# Designing a nanobody against a DUF3768 domain-containing protein

The target, a DUF3768 domain-containing protein from Alphaproteobacteria: MSPRLTIAELNDNFRKAFAPGTVVATRGVMALPEKVRERIVRKVRSFDDFTPDNDPHGEHDFGMIRDPDAGNIFWKIDYYDLDCEMGSPDPSDAAVTRRVLTIMLASEY

The starting nanobody, our first working design: QGQLVESGGGLVQPGGSLRLSCADAGDISRSFALAWYRQAPGKERELVAHIFKGGYKDYADFVKGRFTISRDNAKSTLYLQMNSLKPEDTAMYYCARKELRLFPEIYTYWGQGTRVTVSA

Co-folded model of the target and the binder:
């Protein structure tokens, strides 16, 4: 039996590789020029600005990046069951969890 | 079912201060966003401020540094510190909790409001 990764480690691995799991971008992000969107994706993959204040549960599941052209961007990881019908029964167990990363403009909300 | 209950409204003179509170039975640290809105008589409800998951804050332009949104996760309470109040700030103030689902559907849960009156 191998040691299990933490929720934060699972989320970091997923965010950096965009796998395993689903990555979704909102309409506002998809409307950006391609080079701006590519820059945003790089910033999301490399995000490491987690603090006790902005990440009080230590899950590494939410963050904000700033872009000079697109403004403030949120990214968020959600945990679903394998059929994406309801919440994951155990987000620390990758075998029963489907992760979804959403990238969105702050201005859309 | 988190129920949002605002308090702290009242009558205040121009230049004065008030702190609004919004108690939520749920775990506000996990919500996508918490917000304050206001509605003056005869006007549409308008955003005052957001505080997003992770503590990121955003304010309407008319706030101009006079108000501060904050939260206390341990008390499950959202705050709006309002300073340098003006008569045009007179309105019913509502707190809101916003939840984001897959394919960014927003579900918004509203409080019943607390009245702020700024009058000489």

The site is a set of target strands carrying hydrophobic side chains, including F62, M64, F74, Y80 and M104, alongside the charged K76. The target's loops add Y109 and a polar group of N54, H57, E59 and D61.

Numbering runs sequentially along each chain and follows no antibody scheme. Every structure and outcome here is computed, and none is backed by experiment.

## Y56I

If the binder takes on Y56I, its engagement with the target is predicted to be severely impaired. In CDR2, Y56 lies against target F62, G63, M64 and F74 and hydrogen bonds to the M64 backbone. The isoleucine design has no reliable bound structure, plausibly because a short aliphatic side chain supplies neither the broad ring nor the hydrogen-bonding hydroxyl. Y56 stays.

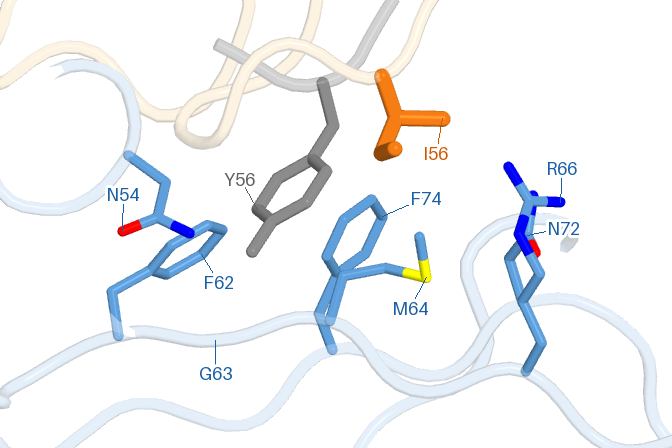
Y56I beside target F62, G63, M64 and F74, with the old side chain gray, the new one orange and target residues blue. Each close-up shows one of several predicted models, with close polar atoms joined by dashes; some don't hold up in repeat predictions, and the text doesn't count them.

## I106L

When you put I106L into the binder, predicted affinity rises. Both side chains at this CDR3 position rest against target Y109, while binder L102 loses its contact with target V100, so the contacts don't explain the gain. The working design now carries L106.

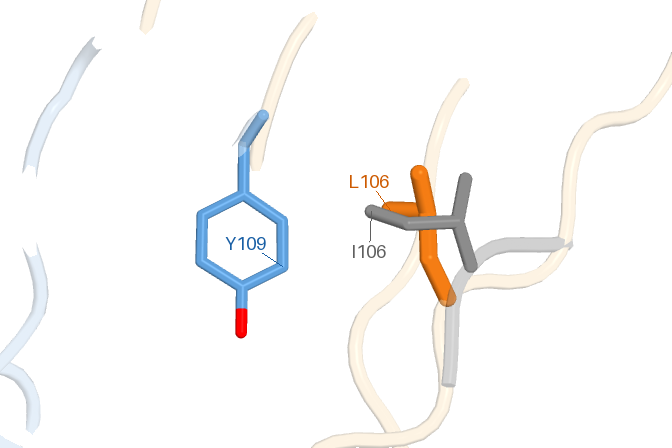
I106L next to target Y109.

## F52L

What F52L does, basically, is sharply reduce predicted binding. F52 in CDR2 meets target F74, ring against ring, and with leucine the binder cannot be placed with confidence. Leucine is also hydrophobic, so the ring's size or flatness probably matters. F52 is kept.

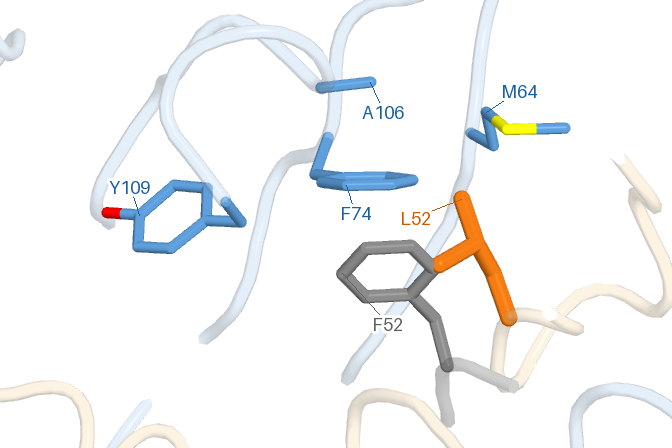
F52L with target M64, F74, A106 and Y109.

## F32V

F32V makes the nanobody bind far worse in the prediction. From CDR1, F32 reaches target F62, F74, K76, M104 and Y109. The valine design yields no trustworthy complex, likely because valine is too small to span this largely hydrophobic patch. The working design keeps F32.

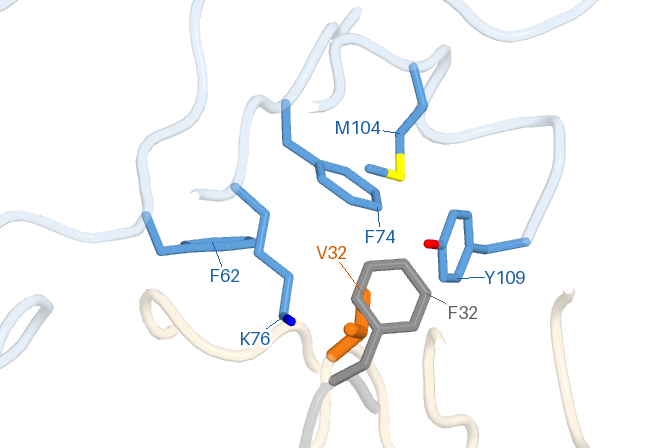
F32V among target F62, F74, K76, M104 and Y109.

## G54N

If the binder takes on G54N, its modelled engagement with the target is enhanced. The CDR2 glycine only grazes target F62 and the target's own N54, whereas asparagine settles against both. Binder Y56 trades its contact with target F62 for a hydrogen bond to target N72, and binder P104 meets target T26. A small polar side chain may suit this boundary between polar and aromatic surfaces. The replacement is carried forward.

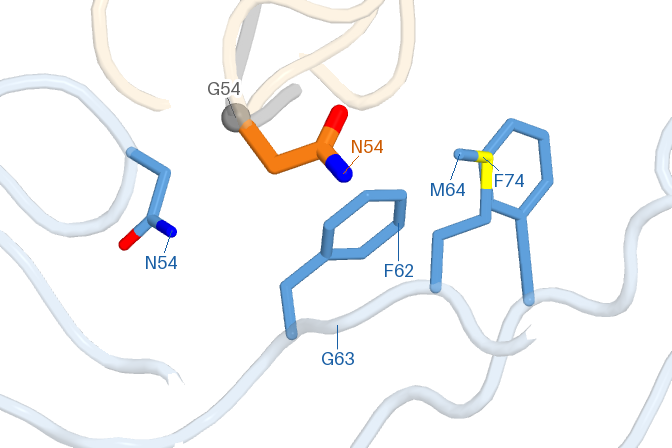
Binder G54N near target N54, F62 and F74.

## F52T and N54S

When you put F52T and N54S into CDR2, predicted affinity falls steeply. In the working design, binder F52 touches target F62 and F74, and binder N54 touches target N54 and F62. With both shortened, no dependable binding arrangement emerges. Losing the ring is a reasonable suspect given F52L, but the two effects cannot be separated. Neither replacement is kept.

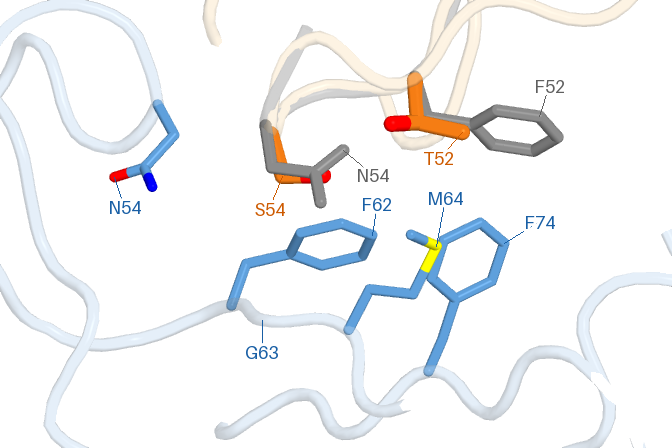
F52T and N54S laid onto the earlier design's pose, with target N54, F62 and F74.

## R30T

What R30T does is reduce predicted binding. R30 in CDR1 lies along target H57, hydrogen bonds to it and forms a salt bridge with target E59. Threonine hardly reaches H57, and binder P104 also comes off target T26. Arginine's length and positive charge seem to suit this loop, and R30 stays.

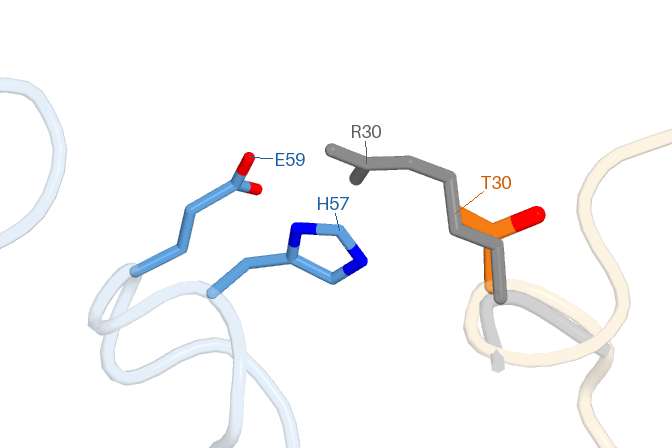
R30T beside target H57 and E59.

## K53D

K53D is predicted to make the nanobody bind much worse. K53 in CDR2 forms a salt bridge with target D61 and leans on target F62. The aspartate design has no credible placement, presumably because it would put one negative charge next to another. It is dropped.

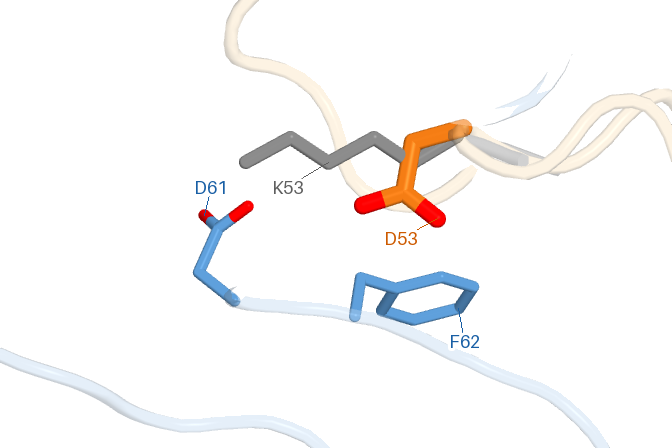
K53D laid onto the earlier design's pose, with target D61 and F62.

## N54V and L102I

If the binder takes on N54V and L102I, its engagement is expected to be impaired. In CDR2, valine keeps target F62 but exchanges target N54 for G63 and F74. In CDR3, isoleucine stays against target Y80 and adds a hydrogen bond to it from its own backbone.

Binder F52 and Y56 gain packing with target Y109 and N72 respectively, while binder P104 loses target T26. These mixed changes don't clearly explain the decline or single out either replacement, and both are set aside.

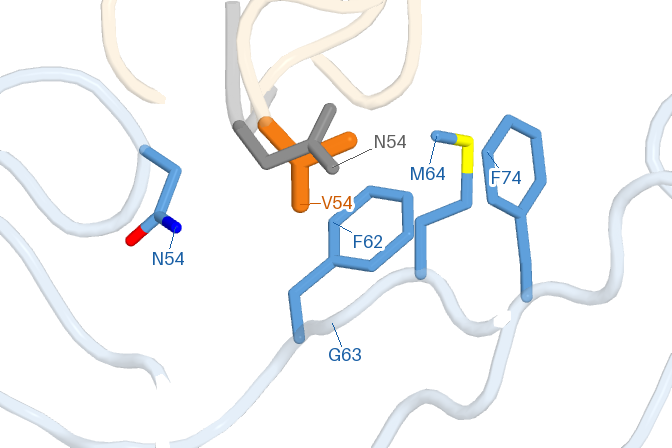
Binder N54V with target N54, F62, G63 and F74.

## R30N

When you put R30N into the binder, computed affinity falls. Asparagine only brushes target H57, giving up arginine's hydrogen bond there and its salt bridge to target E59. As with threonine, polarity alone appears to be no substitute for reach and charge. R30 remains.

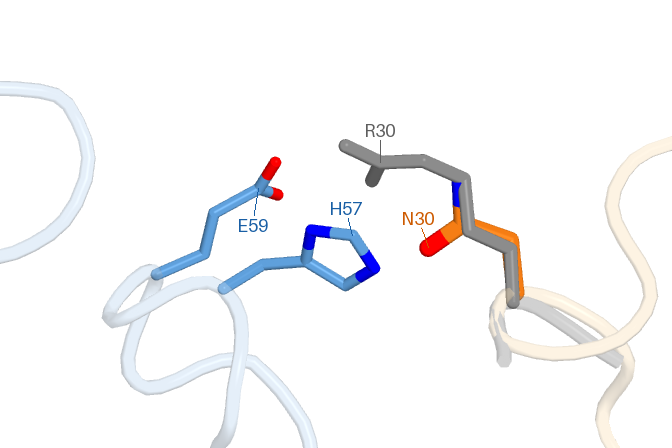
R30N with target H57 and E59.

## S29F

The basic effect of S29F is to reduce predicted binding. S29 in CDR1 hydrogen bonds to target H57, while phenylalanine finds no lasting contact with the target. This spot seems better suited to a small polar group than a bulky ring, so S29 stays.

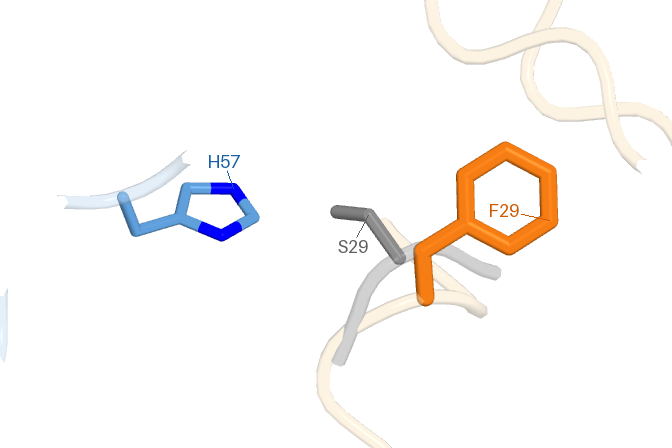
S29F next to target H57.

## F32Y and K53V

Together, F32Y and K53V make modelled binding far worse. Binder F32 sits in the patch around target F74 and M104, and binder K53 pairs with target D61. The new design gives no reliable complex to inspect. Burying a hydroxyl could be costly, as could leaving D61 without a polar partner, but neither is tested alone. The working design is unchanged.

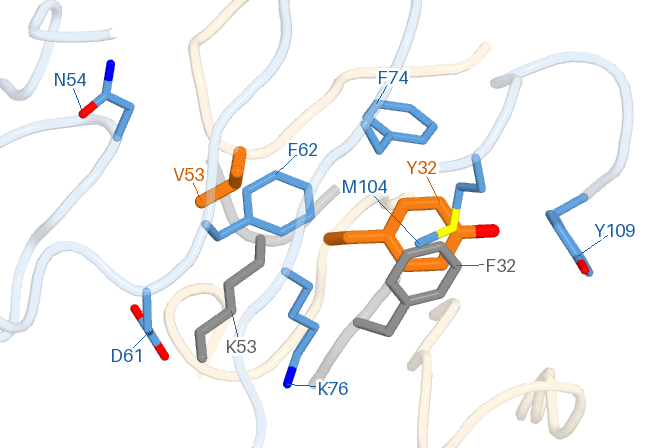
F32Y and K53V among target D61, F62, F74, M104 and Y109.

## K53Q and P104G

If the binder takes on K53Q and P104G, its predicted engagement is enhanced. In CDR2, glutamine replaces the salt bridge with hydrogen bonds to target D61 and K76, and still touches target F62. In CDR3, proline's contact with target T26 gives way to a hydrogen bond from the glycine backbone to target Y109, which binder L100 no longer touches.

A neutral amide may fit well between opposite charges, and glycine offers flexibility and a backbone NH that proline lacks. Either or both could be responsible, and both join the working design.

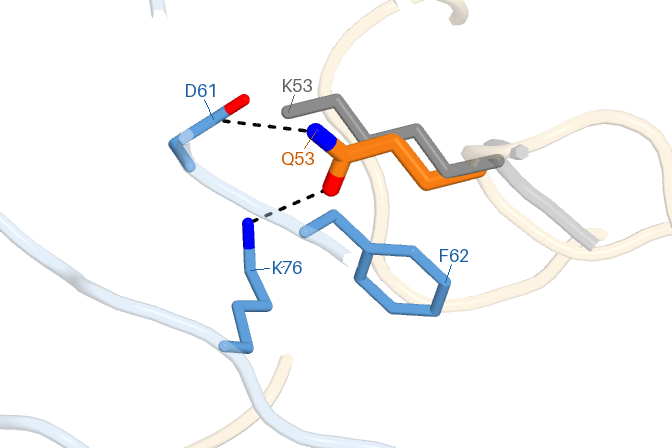
K53Q with target D61, F62 and K76.

## H50R and L100P

When you put H50R and L100P into the binder, predicted affinity drops. H50 in CDR2 scarcely meets target Y109, whereas arginine rests on it and hydrogen bonds to its backbone. In CDR3, proline keeps leucine's contacts with target K76, T102 and M104.

Elsewhere, the backbone of binder R30 gains a hydrogen bond to target K76 and binder L102 reaches target C84, but binder Y56 and F103 lose target F74 and V24 respectively. Those losses may outweigh the gains, though neither replacement can be blamed alone. Both are dropped.

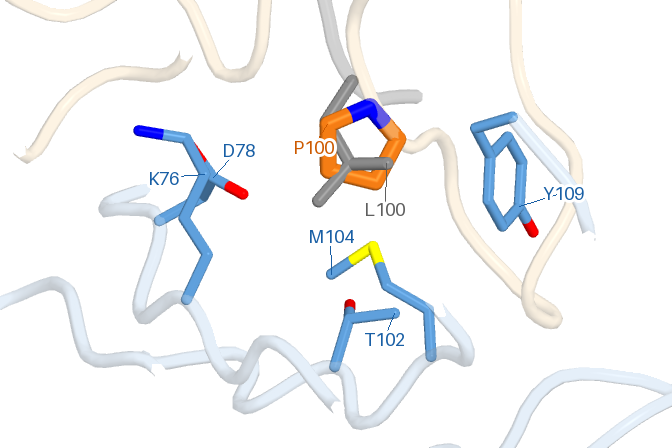
L100P beside target K76, T102 and M104.

## L100P and F103L

What L100P and F103L do together is reduce predicted binding. Proline again holds target K76, T102 and M104, but at CDR3 position 103, leucine only skims target V24, where phenylalanine sat firmly. Binder R30 and L102 make the same gains as in the previous design. Meanwhile, binder Y56 loses target F74, binder L102 loses target V100, and binder G104 loses its hydrogen bond to target Y109.

Proline could be reshaping the loop in both designs, but it never appears alone. L100 and F103 stay.

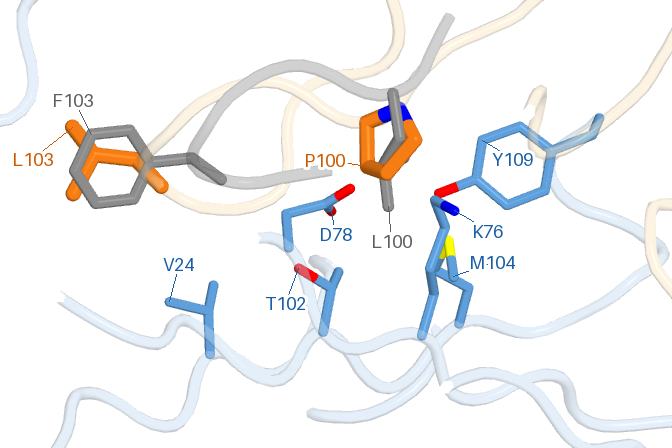
L100P and F103L with target V24, K76, T102 and M104.

## R101T

R101T is predicted to make the nanobody bind far worse. R101 in CDR3 makes only glancing contact with target Y80, yet the threonine design has no convincing bound structure. Direct contacts don't explain this, though arginine might support the loop's shape. R101 is kept.

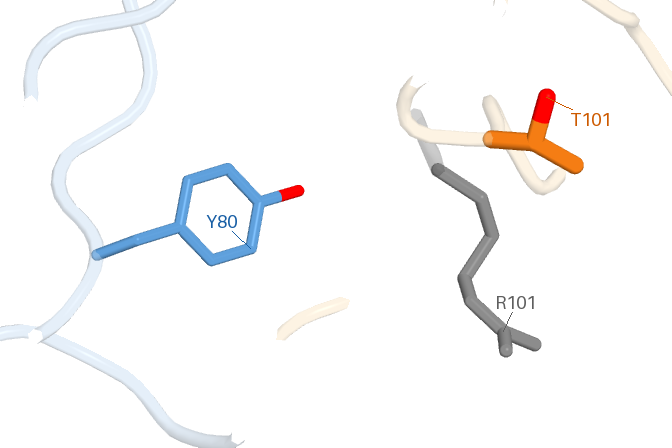
R101T next to target Y80.

## The final design: K53Q, G54N, P104G and I106L

The best design overall is: QGQLVESGGGLVQPGGSLRLSCADAGDISRSFALAWYRQAPGKERELVAHIFQNGYKDYADFVKGRFTISRDNAKSTLYLQMNSLKPEDTAMYYCARKELRLFGELYTYWGQGTRVTVSA

With these four replacements, it is predicted to bind far better than the start, and its interface is modelled with confidence.

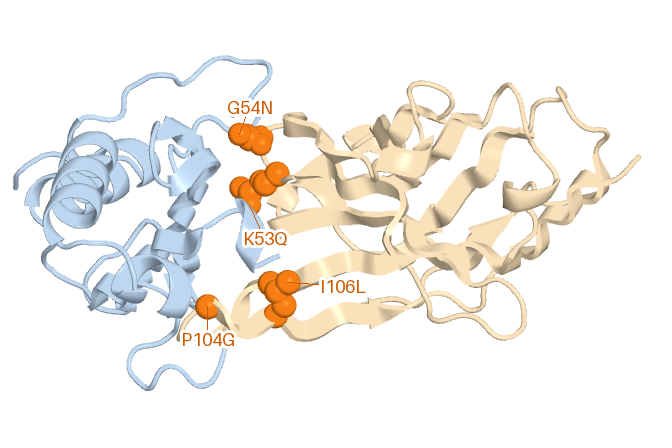
The whole final complex, with the target pale blue, the binder pale orange and side chains that differ from the start as orange spheres.

## What this target wants from a binder

The predictions favor aromatic rings at binder positions 32, 52 and 56, gathered around target F74. Aliphatic replacements at any of the three are very costly.

Around that core, they favor polar side chains matched to the target's loops: a small hydrogen-bonding residue at 29 for target H57, and a long, positive one at 30 for target H57 and E59. Asparagine does better than glycine at binder 54. Position 53 appears to need a polar partner for target D61, with glutamine doing best in the company of binder G104.

In CDR3, the favored design sets L100, L102, F103 and L106 against target M104, Y80, V24 and Y109 respectively, and retains R101 despite its minimal contact. The predictions argue against a negative charge at binder 53, a short side chain at 30, a bulky ring at 29 and, more tentatively, proline at 100.